Biochemist: How does an antibody grip a site where exposed hydrophobic side chains sit on loops among polar and charged ones? The target is a BspA family leucine-rich repeat surface protein from Mycoplasma capricolum, possibly a single domain of it.

Target: MSNWNTSKVTNMSSMFYDAKLFNKNISKWDISHVTNISKMFWGASSFDQDLSKWNTTSVINFASFSDNQNKNFN

Starting antibody Fv: VH: EVQLQQSGPELVKPGASVKISCKASGYTSDLDFMNWVKQSHGKSLEWIGDIFIYSDKTSYNQKFKARATLTVDKSSSTAYMELRSLTSEDSAVYYCVKEGSEIKPGNPGFVWGTGTTVTVSS VL: DIVMTQSPASLAVSLGQRATISCRASKSLSMLGLNNLHWYQQKPGQPPKLLIYLASRLQSGVPVRFSGSGSGTDFTLNIHPVEEEDVATYYCQHMLRLPWTFGSGTKLEIK

Predicted structure:
Amino acid sequence: MSNWNTSKVTNMSSMFYDAKLFNKNISKWDISHVTNISKMFWGASSFDQDLSKWNTTSVINFASFSDNQNKNFN
Amino acid sequence: EVQLQQSGPELVKPGASVKISCKASGYTSDLDFMNWVKQSHGKSLEWIGDIFIYSDKTSYNQKFKARATLTVDKSSSTAYMELRSLTSEDSAVYYCVKEGSEIKPGNPGFVWGTGTTVTVSS
Amino acid sequence: DIVMTQSPASLAVSLGQRATISCRASKSLSMLGLNNLHWYQQKPGQPPKLLIYLASRLQSGVPVRFSGSGSGTDFTLNIHPVEEEDVATYYCQHMLRLPWTFGSGTKLEIK
């Protein structure tokens, strides 16, 4: 999963919605072409990875991305 | 082009329930969310809850959680909001708001329904 | 819940002048370099119409005289020049987390 080629992905909406056990290191994913990350981690209560290096410049829909106040989303 | 047509106005008595429909036409996806929003006359808007169309999973504003139920009928592309134990404070316009429609620069993919007026007579 | 404080509650502006509406959030709306703040226009009898998304991005079909700025907790909607058709109530809203909350609104009038 961490080695996946995401460079052509445009929609990650709800990808880990309610994925209570998911905590893989996806910090290296290329999201530079992703437009939709709405609810991607809503209900992903175990997720605790640093996404601060993600390139979010193409993101258009960012609604309710996560339901926890994880500082790693800075 | 997605459009959301809501059911017509409702006049109900205190203590009753109301069920509002929101029918989507045009392109829709199972990966979309349907949201519901309340607006009391001359006041701001309050988010009631949402439903994930794929799984029927719901989230509710705690203010409404005990009295509201969101459902969807995928075969007819129709979402429903039921609100129980109505009081005069529930008199408002209710909107459905779909997210996840076609998303591109200048269009974040939110579509508002036509609105349904609910009047709770005391 | 994130509290959205909007000011002023009402505003009267001469045609062709600038209207400035402020919105303050009780918690930062910034995450991953994005500000999850939106502006709506609402005329009587109509659903709200999105003007600005993600603090500063213009919805298609909205005139460029509408602009948004700000980050974190403090945001501004500017209308310049104000035109007759801009008479409406304006709301800010966040979508950072559930529940989504709205400002109390600013009614714009022409004086």

Structural biologist: It has to cover the greasy surfaces while accommodating their polar neighbours. The structures and binding effects here, however plausible, are computed rather than measured. Numbering is sequential along each chain.

Biochemist: The first trial is light-chain N36F. This asparagine touches target Phe62 and hydrogen-bonds to its backbone. Would the variant bind better or worse than the parent sequence?

Structural biologist: Far worse, by prediction. No reliable bound structure emerges, so I can only infer that a bulky ring fits poorly here.

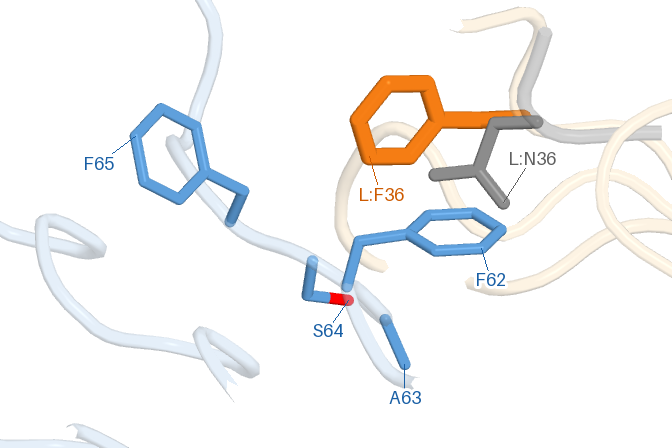
Light-chain N36F near target Phe62 and Ser64, with the old side chain gray, the new one orange and target residues blue. These views use one predicted model apiece and draw its polar contacts as dashes; a bond that most other predictions lack is treated as absent in the text.

Biochemist: Heavy-chain Phe33 rests against target Tyr17 and Lys39. Is F33Q harmful or helpful?

Structural biologist: Neither, the predictions suggest. Glutamine leaves Tyr17 and hydrogen-bonds to Lys39, which loses its salt bridge to heavy-chain Glu99. The gain and losses may cancel, and phenylalanine stays.

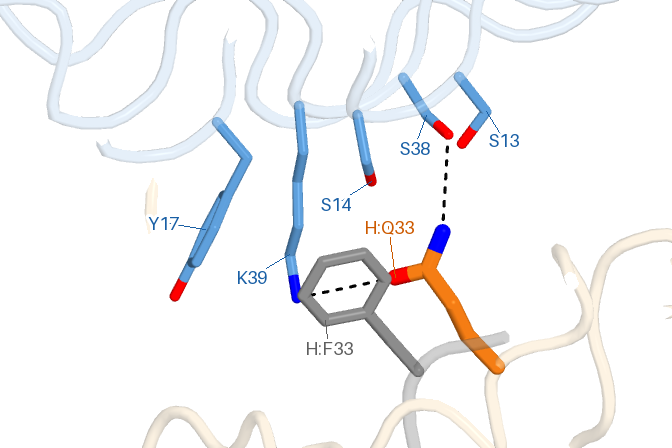
Heavy-chain F33Q with target Tyr17 and Lys39.

Biochemist: Light-chain Arg57 hydrogen-bonds to the backbone of target Val59. If I order R57K, should I expect better or worse binding?

Structural biologist: Expect about the same, so arginine stays. Lysine only grazes target Thr57 and Val59, suggesting that the hydrogen bond contributes little.

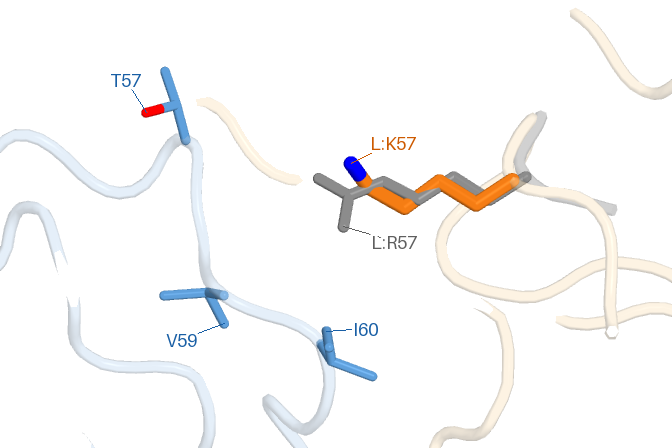
Light-chain R57K with target Thr57 and Val59.

Biochemist: Light-chain Leu54 touches target Ile60, and light-chain Leu98 touches target Trp42 and Ser64. Good or bad for binding: L54Y with L98N?

Structural biologist: Very bad, as modelled, with no dependable placement on the target. Tyrosine might crowd Ile60, or asparagine might cover Trp42 poorly, but neither substitution can be blamed separately.

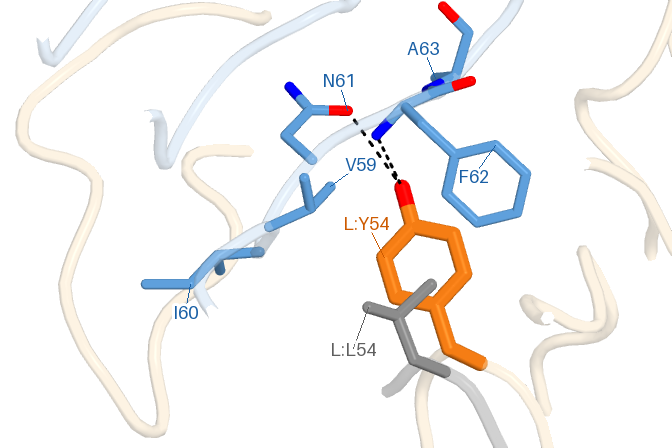
Light-chain L54Y with target Ile60 and Phe62.

Biochemist: Heavy-chain Phe52 lies against target Ser14 and Tyr17. Will the target be bound less tightly after F52Y?

Structural biologist: No, about equally tightly in the prediction. Tyrosine keeps the Tyr17 contact but loses Ser14, and its hydroxyl apparently adds nothing useful. The parent sequence stands.

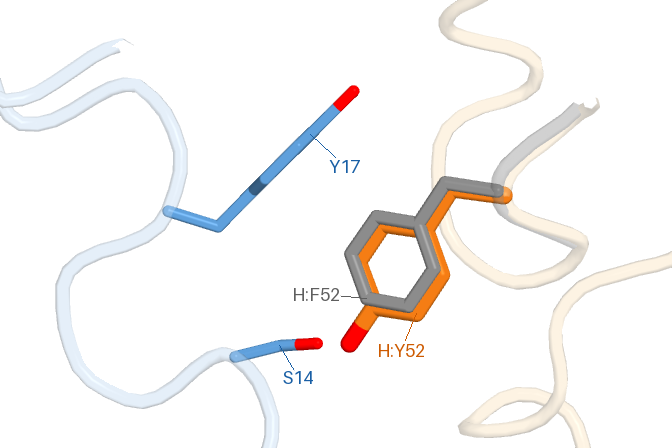
Heavy-chain F52Y with target Ser14 and Tyr17.

Biochemist: Back to light-chain Asn36 and its hydrogen bond to the target's Phe62 backbone. Would N36D bind better or worse than the parent sequence?

Structural biologist: Better, by prediction, and it is carried forward. Aspartate still touches Phe62, though without the hydrogen bond. Elsewhere, heavy-chain Glu99 gains a hydrogen bond to target Asn61, and heavy-chain Ser101 gains backbone hydrogen bonds to target Asn11 and Asn36. The benefit may come from a subtle resettling of the interface, which a small polar residue permits and phenylalanine apparently does not.

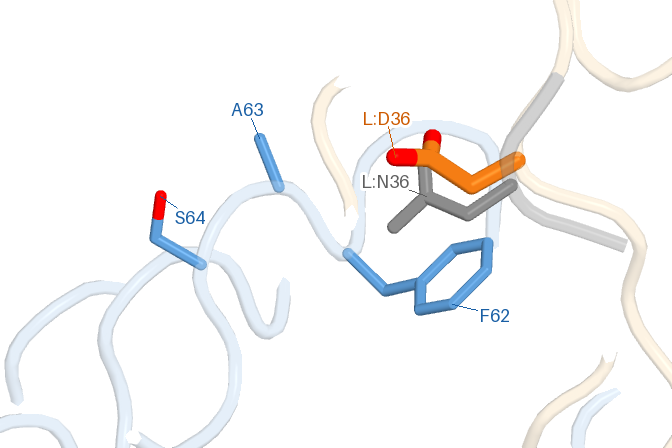
Light-chain N36D with target Phe62, Ala63 and Ser64.

Biochemist: Heavy-chain Ile103, in CDR-H3, now contacts target Thr35, Asn36, Ile60 and Asn61. Is I103P harmful or helpful?

Structural biologist: Helpful, the predictions suggest, so it joins the parent sequence. Proline keeps those contacts except Asn61, while heavy-chain Phe33 and Phe52 leave target Tyr17, and Phe52 also leaves target Ser14. Lost contacts don't explain a gain; perhaps proline's ring holds the loop in a suitable shape.

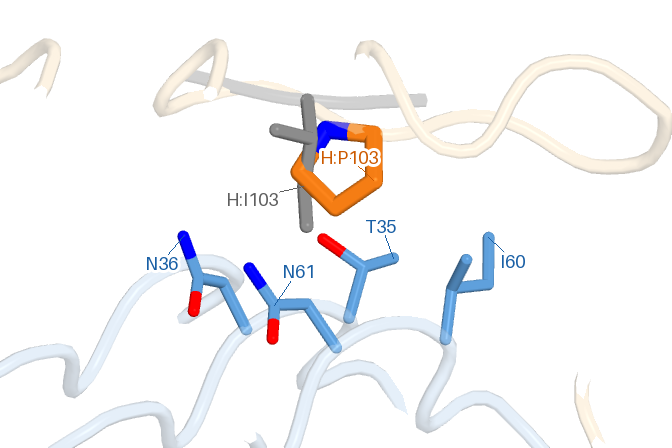
Heavy-chain I103P with target Thr35, Asn36 and Ile60.

Biochemist: Light-chain Leu96 shares a backbone-to-backbone hydrogen bond with target Ser64. Before I order L96F, does it bind better or worse?

Structural biologist: Neither; predicted binding is about the same. Phenylalanine meets target Phe62, but the hydrogen bond goes, plausibly an even trade. Leucine stays.

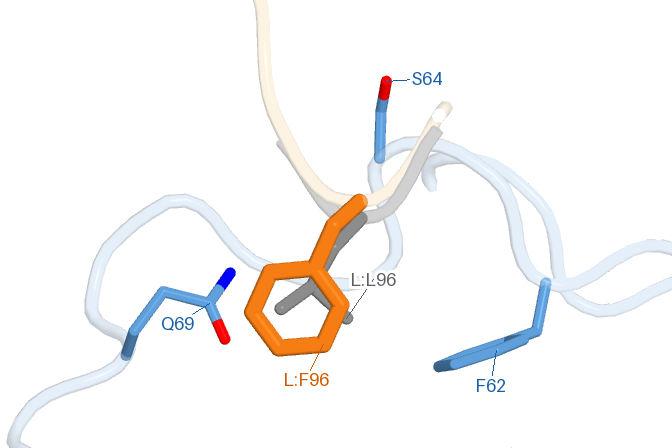
Light-chain L96F with target Phe62 and Ser64.

Biochemist: Light-chain Leu98 sits against target Trp42 and Ser64. Good or bad for binding: L98H?

Structural biologist: Neither good nor bad, as computed, so it isn't kept. Histidine retains both contacts and hydrogen-bonds to Ser64. That bond may merely repay the cost of taking a polar ring out of water.

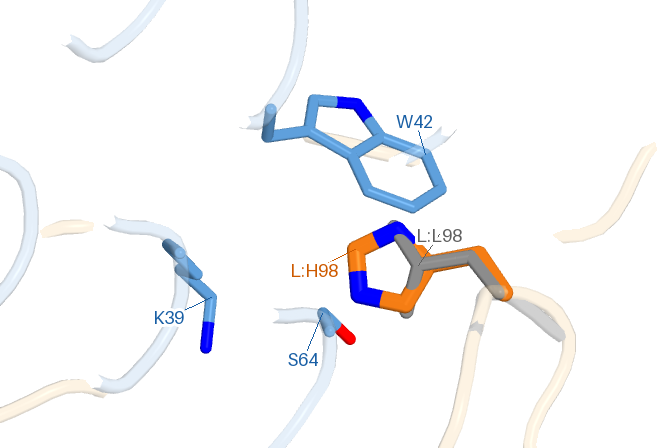
Light-chain L98H with target Trp42 and Ser64.

Biochemist: Now light-chain L98Y replaces that same leucine, together with heavy-chain Y54D, where the tyrosine has no lasting target contact. Will the target be bound less tightly?

Structural biologist: No, more tightly in the prediction, and both are carried forward. Light-chain Tyr98 lies against target Trp42 and Ser64, while heavy-chain Asp54 finds no steady partner. Light-chain Met31 gains contact with target Phe62, light-chain Leu34 leaves target Thr56, and heavy-chain Asp50 loses its salt bridge to target Lys39. Tyrosine's broad ring may suit the tryptophan, but this trial cannot divide the credit.

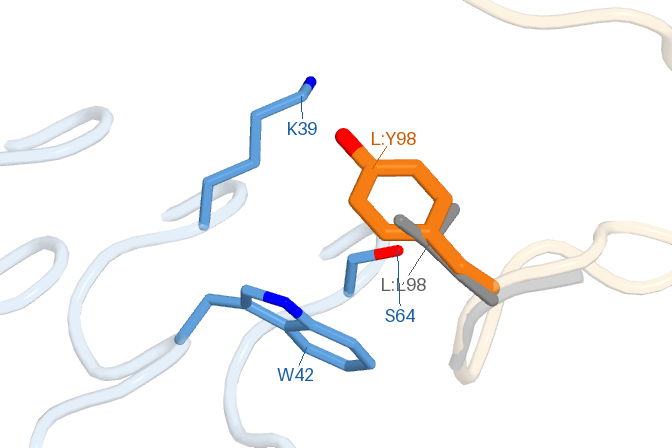
Light-chain L98Y with target Lys39, Trp42 and Ser64.

Biochemist: Heavy-chain Ser101 makes a backbone hydrogen bond to target Asn36, and heavy-chain Pro108 just brushes target Ile60. Would S101V with P108F bind better or worse than the parent sequence?

Structural biologist: Worse, by prediction. Valine loses steady contact, while phenylalanine settles against Ile60. Despite gains elsewhere, including the restored salt bridge from heavy-chain Asp50, heavy-chain Pro105 leaves Ile60 and heavy-chain Glu99 loses its bond to target Asn61. Either substitution may distort CDR-H3.

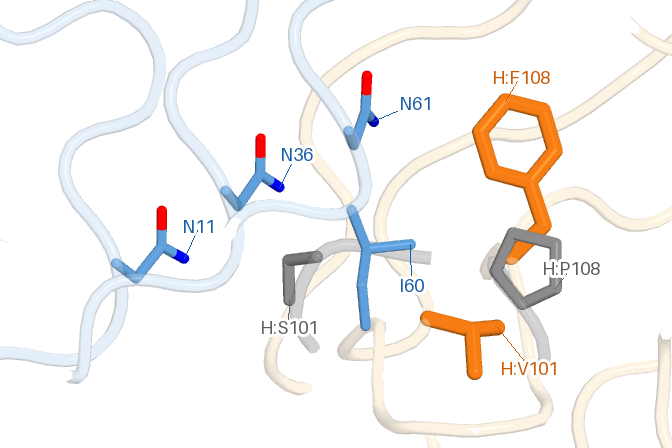
Heavy-chain S101V and P108F with target Asn36, Ile60 and Asn61.

Biochemist: Light-chain Tyr53, in the framework, covers target Ile60, and light-chain Arg97 leans on target Trp42. Is Y53D with R97D harmful or helpful?

Structural biologist: Harmful, the predictions suggest. Asp53 hardly reaches Ile60, and Asp97 leaves Trp42 to hydrogen-bond with target Gln69. Short carboxylates probably cover these hydrophobic surfaces poorly, though their separate effects are unknown.

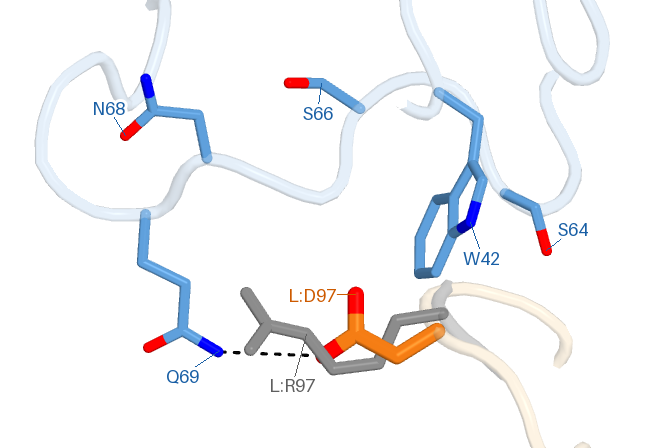
Light-chain R97D with target Trp42 and Gln69.

Biochemist: Heavy-chain Pro103 touches target Thr35, Asn36 and Ile60; light-chain Tyr98 touches target Trp42 and Ser64. If I order P103V with Y98K, does binding improve or drop?

Structural biologist: Predicted binding drops sharply. Valine keeps Thr35 and Ile60 but loses Asn36, while lysine keeps both of tyrosine's partners. Some heavy-chain contacts appear, but light-chain Met31 leaves target Phe62 and light-chain Trp100 leaves target Ala63. A looser loop, a charge replacing an aromatic ring, or both could be responsible.

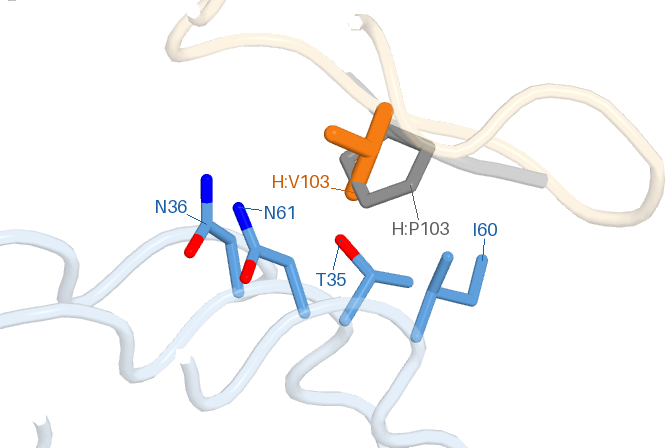
Heavy-chain P103V with target Thr35, Asn36 and Ile60.

Biochemist: Light-chain Leu34 nestles against target Val59 and Phe62. Good or bad for binding: L34V?

Structural biologist: Neither, as modelled, so leucine stays. Valine reaches only Phe62. That ring gains light-chain Leu32 and Leu96 as neighbours while losing light-chain Asp36 and Leu54, so repacking may compensate.

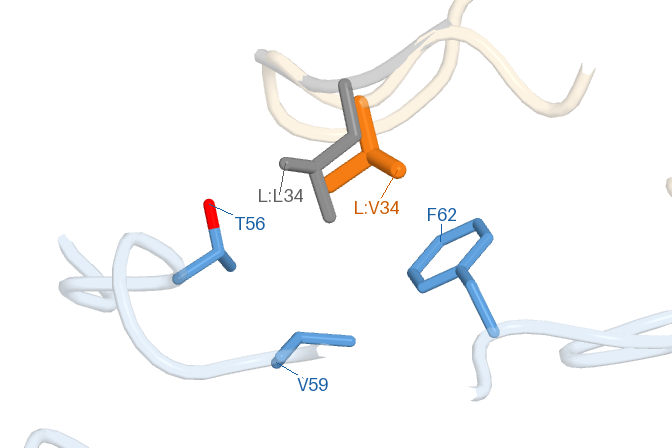
Light-chain L34V with target Val59 and Phe62.

Biochemist: Heavy-chain Phe33 now touches only target Lys39. Will the target be bound less tightly after F33V?

Structural biologist: No, about equally tightly in the prediction, and phenylalanine stays. Valine scarcely reaches Lys39, and heavy-chain Lys57 loses its salt bridge to target Asp18. Heavy-chain Phe52 picks up target Ser14 and Lys39, perhaps making up the difference.

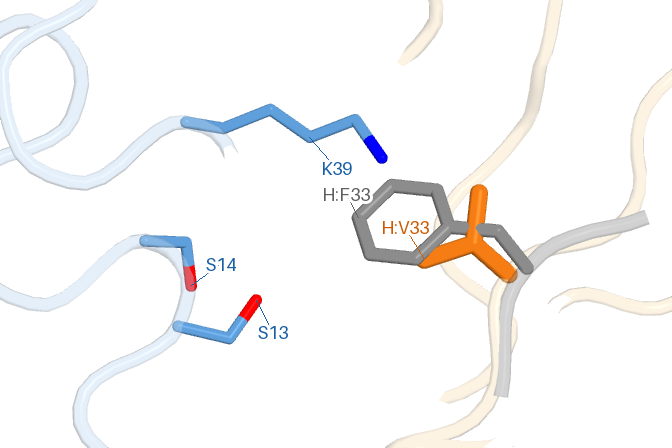
Heavy-chain F33V with target Ser14 and Lys39.

Biochemist: Which design comes out best overall?

Structural biologist: The one with light-chain N36D and L98Y plus heavy-chain Y54D and I103P. It is predicted to bind far better than the start, with a confidently modelled interface.

Its sequence: VH: EVQLQQSGPELVKPGASVKISCKASGYTSDLDFMNWVKQSHGKSLEWIGDIFIDSDKTSYNQKFKARATLTVDKSSSTAYMELRSLTSEDSAVYYCVKEGSEPKPGNPGFVWGTGTTVTVSS VL: DIVMTQSPASLAVSLGQRATISCRASKSLSMLGLNDLHWYQQKPGQPPKLLIYLASRLQSGVPVRFSGSGSGTDFTLNIHPVEEEDVATYYCQHMLRYPWTFGSGTKLEIK

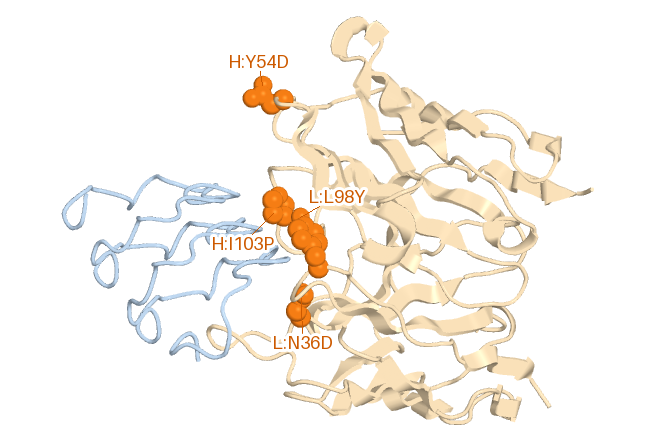
The final complex, with the target pale blue, the binder pale orange and side chains that differ from the start as orange spheres.

Biochemist: So what does this target want from a binder?

Structural biologist: The predictions favor hydrophobic cover along target Val59 to Phe65. Light-chain Met31, Leu32 and Leu34 gather around target Phe62, Phe65 and Phe73, while light-chain Tyr53 and Leu54 and heavy-chain Pro103 and Pro105 surround target Ile60. Hydrogen bonds tie CDR-L3 to target Ser64 and heavy-chain Glu99 to target Asn61.

The clearest preferences are a small, acidic aspartate at light-chain 36 and a rigid proline at heavy-chain 103. Light-chain Arg97 and Tyr98 appear to suit target Trp42, though that rests on paired substitutions. Heavy-chain 33 and 52 and light-chain 34, 57 and 96 tolerate the replacements tried.

The predictions argue against a bulky ring at light-chain 36. More tentatively, they disfavor exchanging the cover on target Ile60 and Trp42 for short polar side chains, or replacing the prolines at heavy-chain 103 and 108.